# Editing a minibinder against a thioredoxin-like fold domain-containing protein

A helical phenylalanine, with leucines and prolines around it, marks the binding site on the target, a thioredoxin-like fold domain-containing protein. Arginines and a lysine add positive charge to this oily surface.

Target sequence: MSNKLVYLLKGSTCRPCALFEPVFDKVVNEYNLEVHKETDNTELMQKFGVRAVPVVVLADRLPNGRVEANHILIGRQLRKETMHEAIKNFLDDNPED

Starting binder sequence: MTLEEAIEKLKRLGGVLVSVDEKGIHEFRFPSGRIIYVFENPDGEIMAWDDNLKEFIDLEELD

This is the structural model for those sequences.
């Protein structure tokens, strides 16, 4: 089980989410990430500070089991090239200090 | 850019507005067969989806 997680936050009546989800799947399947899809999870949206869907959140699982958002992709950042770059940086961004 | 400005830009580029759904998603079709969906998200950001590329696009960079 990876300590590097990716969330897709979506809505049950969200047409842009339905259009985006296949693209999200295609991108994240290239990486070793634990994938979580959340529908109408307003509590989690408030926790991550987002008000619109779809949203992609790159998160770390801490040793105590809590999940902490590392990077959030919204709006125009939800493009394939931008997601690939963000995920590569997220997976390579290991604080060795 | 506003939603009105985005609609006008797509029309100038040859797009035809063929429908608006109950959520305010505007469907544009082009003679080339290109389909673009335009809408405003709750944060006020104008979003555009190119259904041929299967990708969100930046309308401000569209020529």
């Amino acid at each position: 089980m990876s300590n590097k997680l990716v969330y897709l936050l979506k809505g049950s009546t969200c047409r842009p989410c339905a259009l985006f989800e296949p693209v999200f799947d295609k991108v994240v399947n290239e990486y070793n990430l634990e994938v979580h899809k959340e529908t109408d999870n307003t509590e989690l949206m408030q926790k991550f500070g987002v008000r619109a869907v779809p949203v992609v959140v790159l998160a770390d699982r801490l040793p105590n089991g809590r999940v902490e958002a590392n990077h959030i992709l919204i709006g125009r950042q939800l493009r394939k090239e931008t997601m690939h770059e963000a995920i590569k940086n997220f997976l390579d961004d290991n604080p060795e200090d | 850019m506003t939603l009105e400005e985005a609609i006008e830009k797509l029309k100038r580029l040859g797009g035809v507005l063929v429908s608006v759904d109950e959520k305010g998603i505007h469907e544009f079709r082009f003679p080339s067969g290109r389909i673009i969906y335009v809408f405003e998200n709750p944060d006020g950001e104008i979003m555009a989806w190119d259904d041929n590329l299967k990708e969100f696009i930046d309308l401000e960079e569209l020529d």

Initially, binder W49 and F56 rest against that phenylalanine, target F20, while the binder's loops reach target T13, R51 and R76. All structures and effects described here are computational predictions assessed at the interface, not measurements.

## P to V at position 42

The first variant changes P to V at position 42, a binder loop residue lying against target A52. Computed binding goes up, and the edit is kept. Valine touches target R51 as well as A52, suggesting that its branched side chain covers this loop more fully.

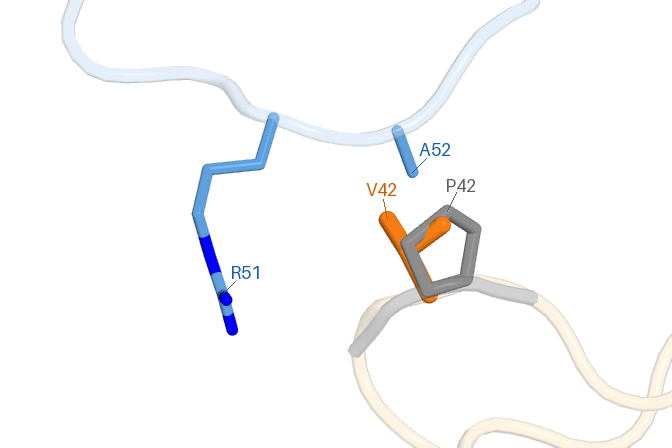
P to V at position 42, with the old side chain gray, the new one orange, and target R51 and A52 blue. In every panel, a dashed line is a polar contact in that particular model; the discussion ignores those that don't recur across predictions.

## F to Y at position 39, E to D at position 55

Binder F39 rests on target P16, while E55, on another strand, contacts target K80 and hydrogen-bonds to its backbone. With tyrosine and aspartate in their places, the modelled interaction gets stronger, and both edits carry forward. The earlier contacts persist, D55 also meets target R79, and the backbone of binder L53 bonds to target K80. The shorter acid may draw the chains together, although tyrosine could also contribute.

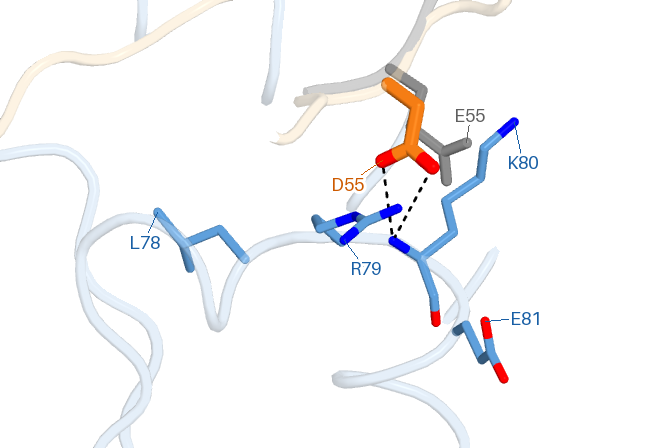
E to D at position 55, beside target L78, R79, K80 and E81.

## I to V at position 25, V to E at position 42

Binder strand residue I25 touches target R15 and P16, and V42 touches target R51 and A52. Editing both raises computed binding, giving a new best design so far. V25 retains only target P16, while E42 keeps target A52 and hydrogen-bonds to the backbone of target V53. The backbone of binder F56 also bonds to target R79. These added bonds plausibly outweigh the lost packing.

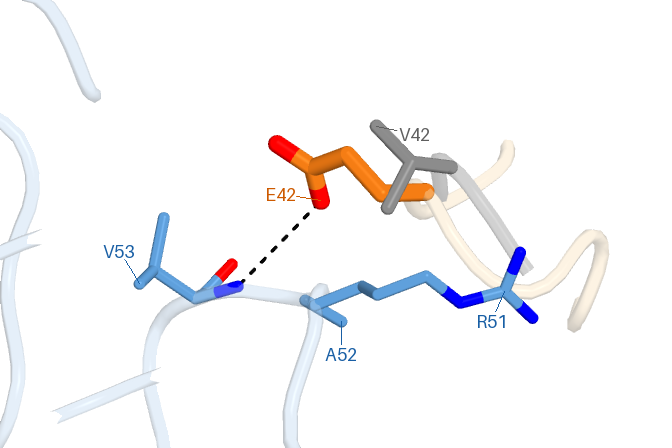
V to E at position 42, with target R51, A52 and V53.

## E to K at position 4, I to T at position 35, K to Q at position 54

Binder E4, in the helix, and I35, on a strand, have no lasting target contact, while K54 grazes target V23 and K80. The modelled interaction strengthens, so all three edits stay. Q54 hydrogen-bonds through its backbone to target K80. Removing a positive charge near that lysine may ease the approach, but the edits' contributions cannot be separated.

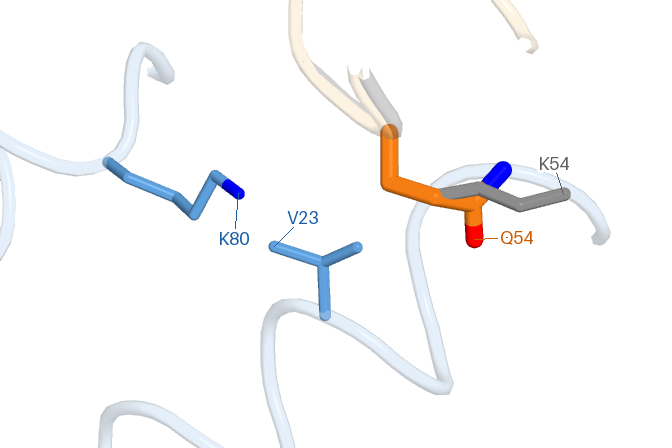
K to Q at position 54, near target V23 and K80.

## K to D at position 23, M to Q at position 47

Binder loop residue K23 hydrogen-bonds to the side chain and backbone of target T13, and strand residue M47 covers target G75. Computed binding falls sharply with these edits, and neither is kept. Q47 still meets the glycine, but D23 only brushes target T13, C14 and R15. Aspartate probably lacks the reach and donor group for lysine's bonds, though a more polar position 47 may also cost something.

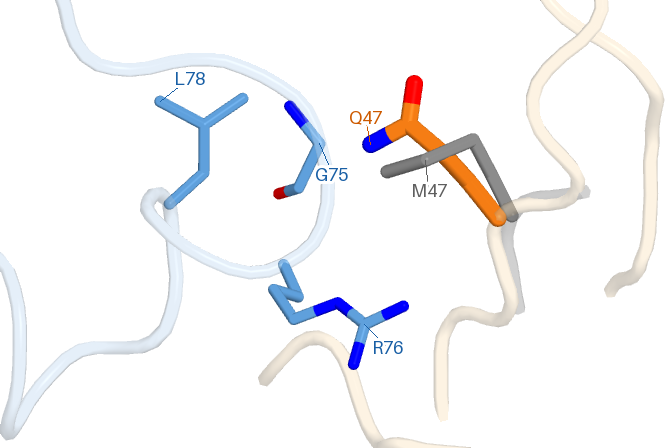
M to Q at position 47, with target G75, R76 and L78.

## Y to F at position 39, E to Q at position 42, D to A at position 51

In the best design so far, Y39 meets target P16, E42 engages target A52 and V53, and loop residue D51 skims target L19. The variant has a weaker modelled interaction and is set aside. F39 and Q42 preserve their predecessors' contacts, and A51 loses only a marginal one, so the contacts do not explain the decline.

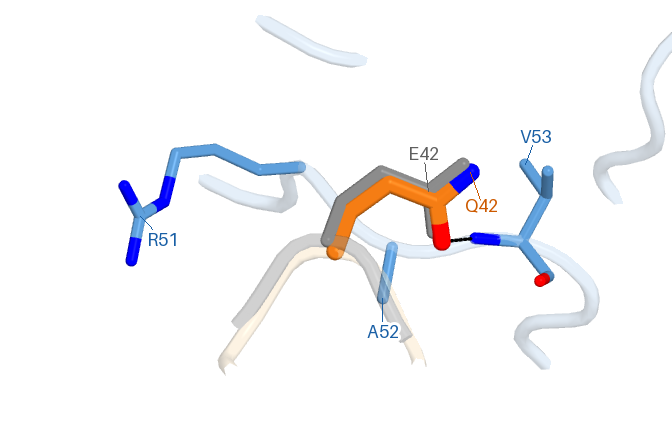
E to Q at position 42, beside target R51, A52 and V53.

## Y to F at position 39, E to L at position 42, E to D at position 45

This variant edits binder Y39, against target P16; E42, bonded to target V53; and strand residue E45, which grazes target G75 and R76. Computed binding goes down, and the edits are dropped. F39 keeps its contact, D45 has no steady partner, and L42 shifts to target R51, bonding to it through the binder's backbone. Leucine's side chain cannot hydrogen-bond, and the lost link to target V53 may contribute.

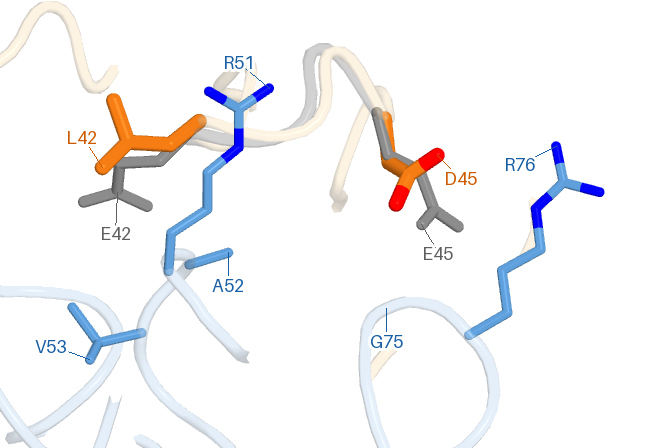
E to L at position 42 and E to D at position 45, with target R51, A52, V53, G75 and R76.

## K to E at position 4, N to L at position 41

Binder K4 makes no steady contact, whereas strand residue N41 sits against target A52. The modelled interaction becomes much weaker, and both edits are discarded. L41 only skims target G75, binder E42 loses target A52 and V53, and binder D43 loses its salt bridge to target R51. Asparagine, which often supports turns, may hold the adjoining loop in shape.

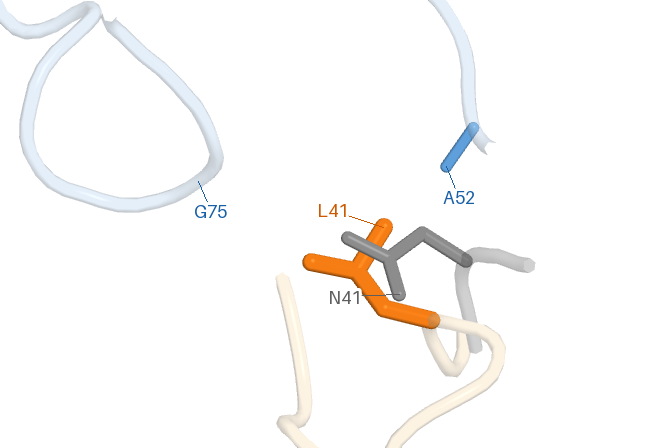
N to L at position 41, near target A52 and G75.

## E to H at position 45, M to Y at position 47

On one binder strand, E45 lightly touches target G75 and R76, and M47 lies over the same glycine. Replacing them sends computed binding far down, so the earlier design stands. H45 has no stable contact, while Y47 hydrogen-bonds to the backbone of target G75. Other contacts appear, including a salt bridge from binder E61 to target R79. However, binder K23, E42 and D43 lose bonds to target T13, V53 and R51, respectively, suggesting that the rings shift the binder's seating.

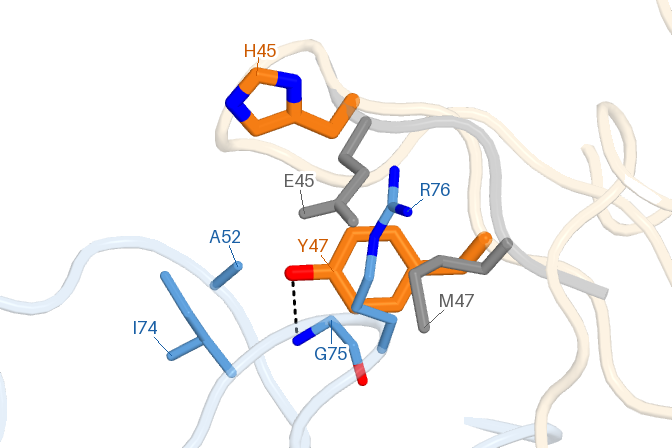
M to Y at position 47 and E to H at position 45, with target A52, I74, G75 and R76.

## K to L at position 23, Y to F at position 39, D to I at position 55

Three edits remove polar groups from binder K23, bonded to target T13; Y39, against target P16; and D55, against target R79 and K80. The modelled interaction weakens greatly, and none is retained. The binder cannot be placed reliably, leaving its new contacts unknown. Neither leucine nor isoleucine can form side-chain hydrogen bonds, which is a possible cause.

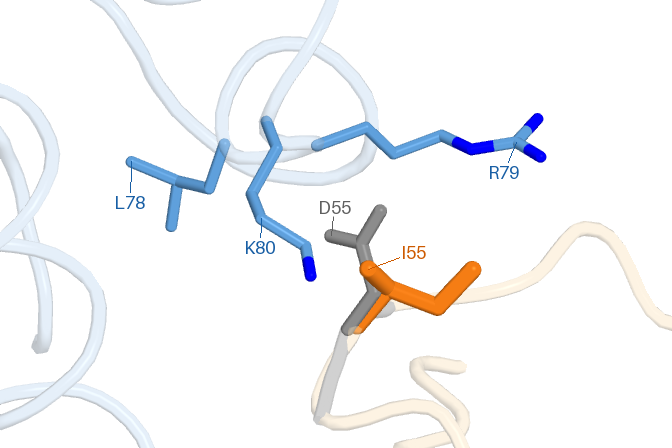
D to I at position 55, with the variant laid onto the earlier design's pose beside target L78, R79 and K80.

## W to R at position 49, L to R at position 53, F to Y at position 56

Binder W49 covers target L19, F20 and V23, L53 bonds through its backbone to target K80, and F56 rests against target F20 and L78. Computed binding drops steeply, and the variant is rejected. No dependable arrangement of the complex emerges. The edits probably spoil hydrophobic packing while bringing positive charge to an already basic site.

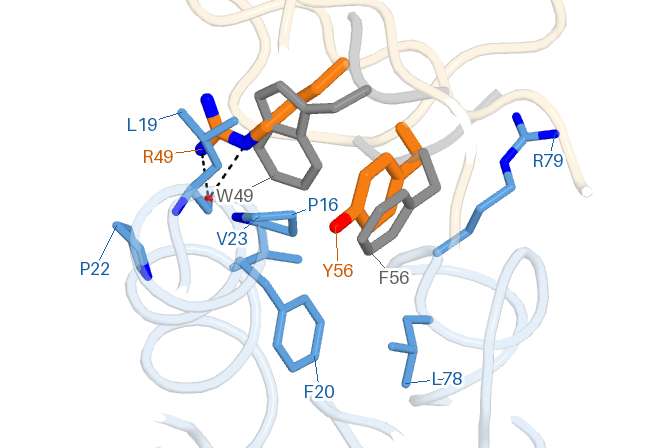
F to Y at position 56 and W to R at position 49, with target residues including L19, F20, V23 and L78.

## D to L at position 55

Binder D55 touches target R79 and K80 and hydrogen-bonds to the latter's backbone. Leucine alone makes the modelled interaction much weaker, so aspartate stays. The binder's placement becomes uncertain. Because the two side chains have similar shapes, the loss likely reflects the missing charge and hydrogen-bond acceptor.

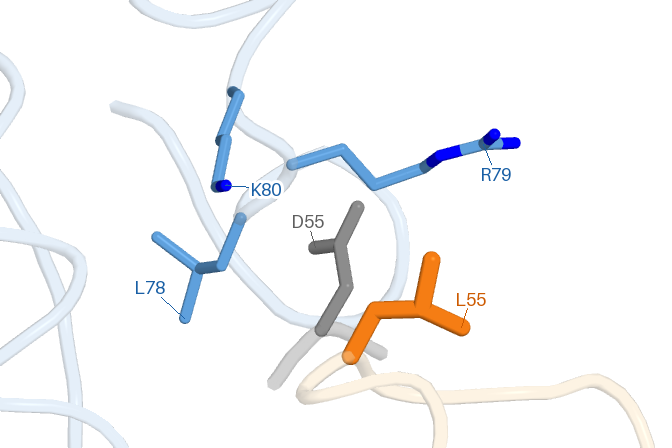
D to L at position 55, beside target L78, R79 and K80.

## Y to F at position 39, Q to K at position 54

Two starting residues return, replacing binder Y39, on target P16, and Q54, whose backbone bonds to target K80. Computed binding declines, and neither reversal is kept. F39 still meets the proline, but K54 loses the bond and only brushes target V23 and K80. Repulsion between the lysines is plausible, though the missing tyrosine hydroxyl may matter too.

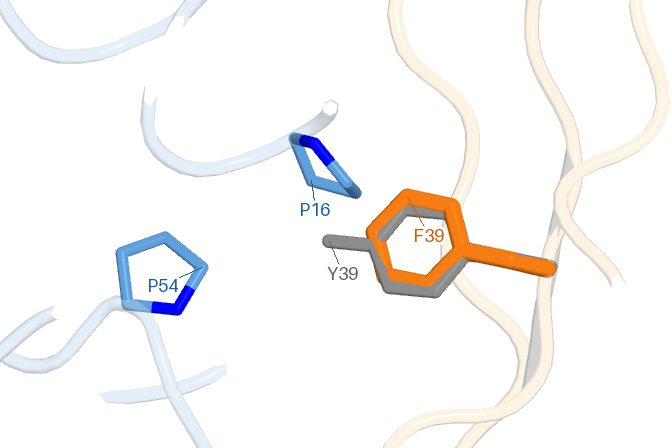
Y to F at position 39, with target P16 and P54.

## V to A at position 38, D to Q at position 55

Binder strand residue V38 has no steady target partner, while D55 engages target R79 and K80. A far weaker modelled interaction follows, leaving the best design so far unchanged. A38 stays off the interface, and binder F56 gains target P54. Q55 keeps target R79, but both it and binder L53 lose target K80. Polarity alone may be insufficient here, although alanine could also loosen the binder's fold.

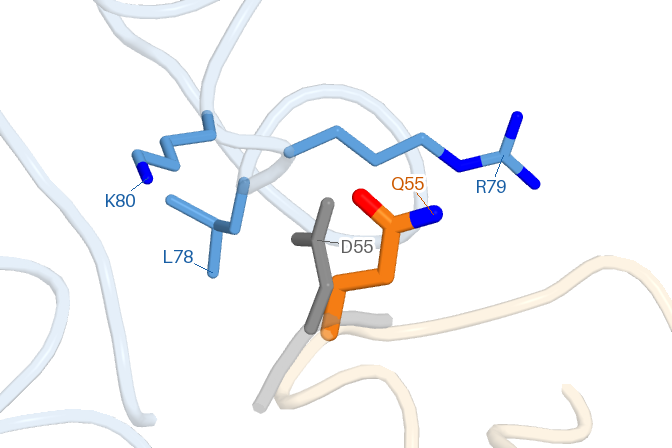
D to Q at position 55, near target L78, R79 and K80.

## M to D at position 47

Binder M47 lies across target G75. With aspartate there, computed binding goes down, and methionine is retained. D47 hardly reaches the glycine, which suggests that a long, flexible, nonpolar side chain covers this exposed backbone better than a short, charged one.

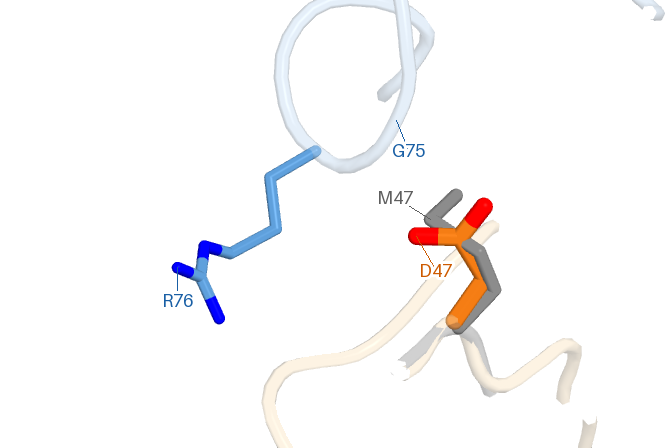
M to D at position 47, with target G75, R76 and L78.

## Q to W at position 54, D to Y at position 58

Binder Q54 makes its backbone bond to target K80, and loop residue D58 forms a salt bridge with target R76. The modelled interaction gets much weaker, and the edits are not adopted. W54 settles against target P22 and V23, and Y58 against target R76 and R79. The added aromatic packing apparently fails to repay the lost polar bonds.

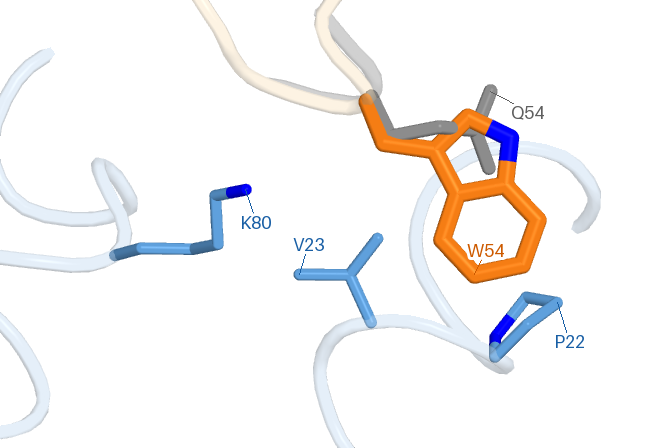
Q to W at position 54, beside target P22, V23 and K80.

## The final design and what the target wants

The best design overall is the fourth variant, whose computed binding is far above that of the start. It carries the new residues K4, V25, T35, Y39, E42, Q54 and D55.

Final binder sequence: MTLKEAIEKLKRLGGVLVSVDEKGVHEFRFPSGRTIYVYENEDGEIMAWDDNLQDFIDLEELD

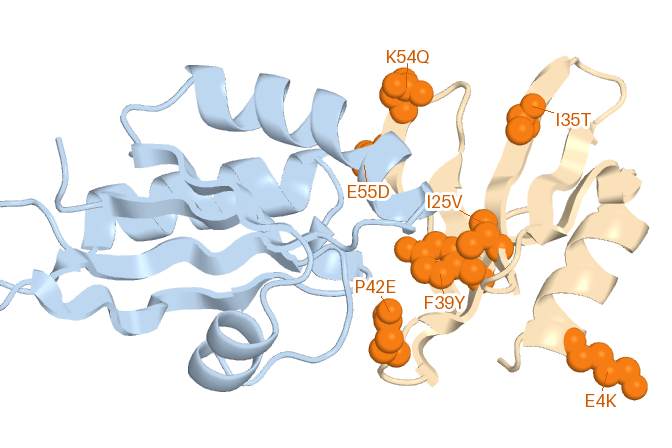
The final complex, with the target pale blue, the binder pale orange, and side chains that differ from the start as orange spheres.

The predictions favor a hydrophobic centre surrounded by well-placed polar bonds. Aromatic binder residues W49 and F56 cover the patch around target F20, while V25, Y37 and Y39 lie along target R15, P16 and L19. Single edits give the clearest support for a short acid at position 55, facing target R79 and K80, and for methionine over aspartate at position 47, against target G75.

Combined edits suggest further preferences: a long hydrogen-bond donor at position 23 for target T13, tyrosine at 39 and neutral glutamine at 54. They also point to asparagine at 41 and glutamate at 42 for the target loop from R51 to V53. Acids at 43 and 58 pair with target R51 and R76.

The predictions disfavor trading these polar residues for hydrophobic ones and, less certainly, placing rings at positions 45 and 47 or positive charge near the hydrophobic centre and target K80. New contacts tend to accompany higher computed binding when the existing hydrogen bonds and salt bridges survive.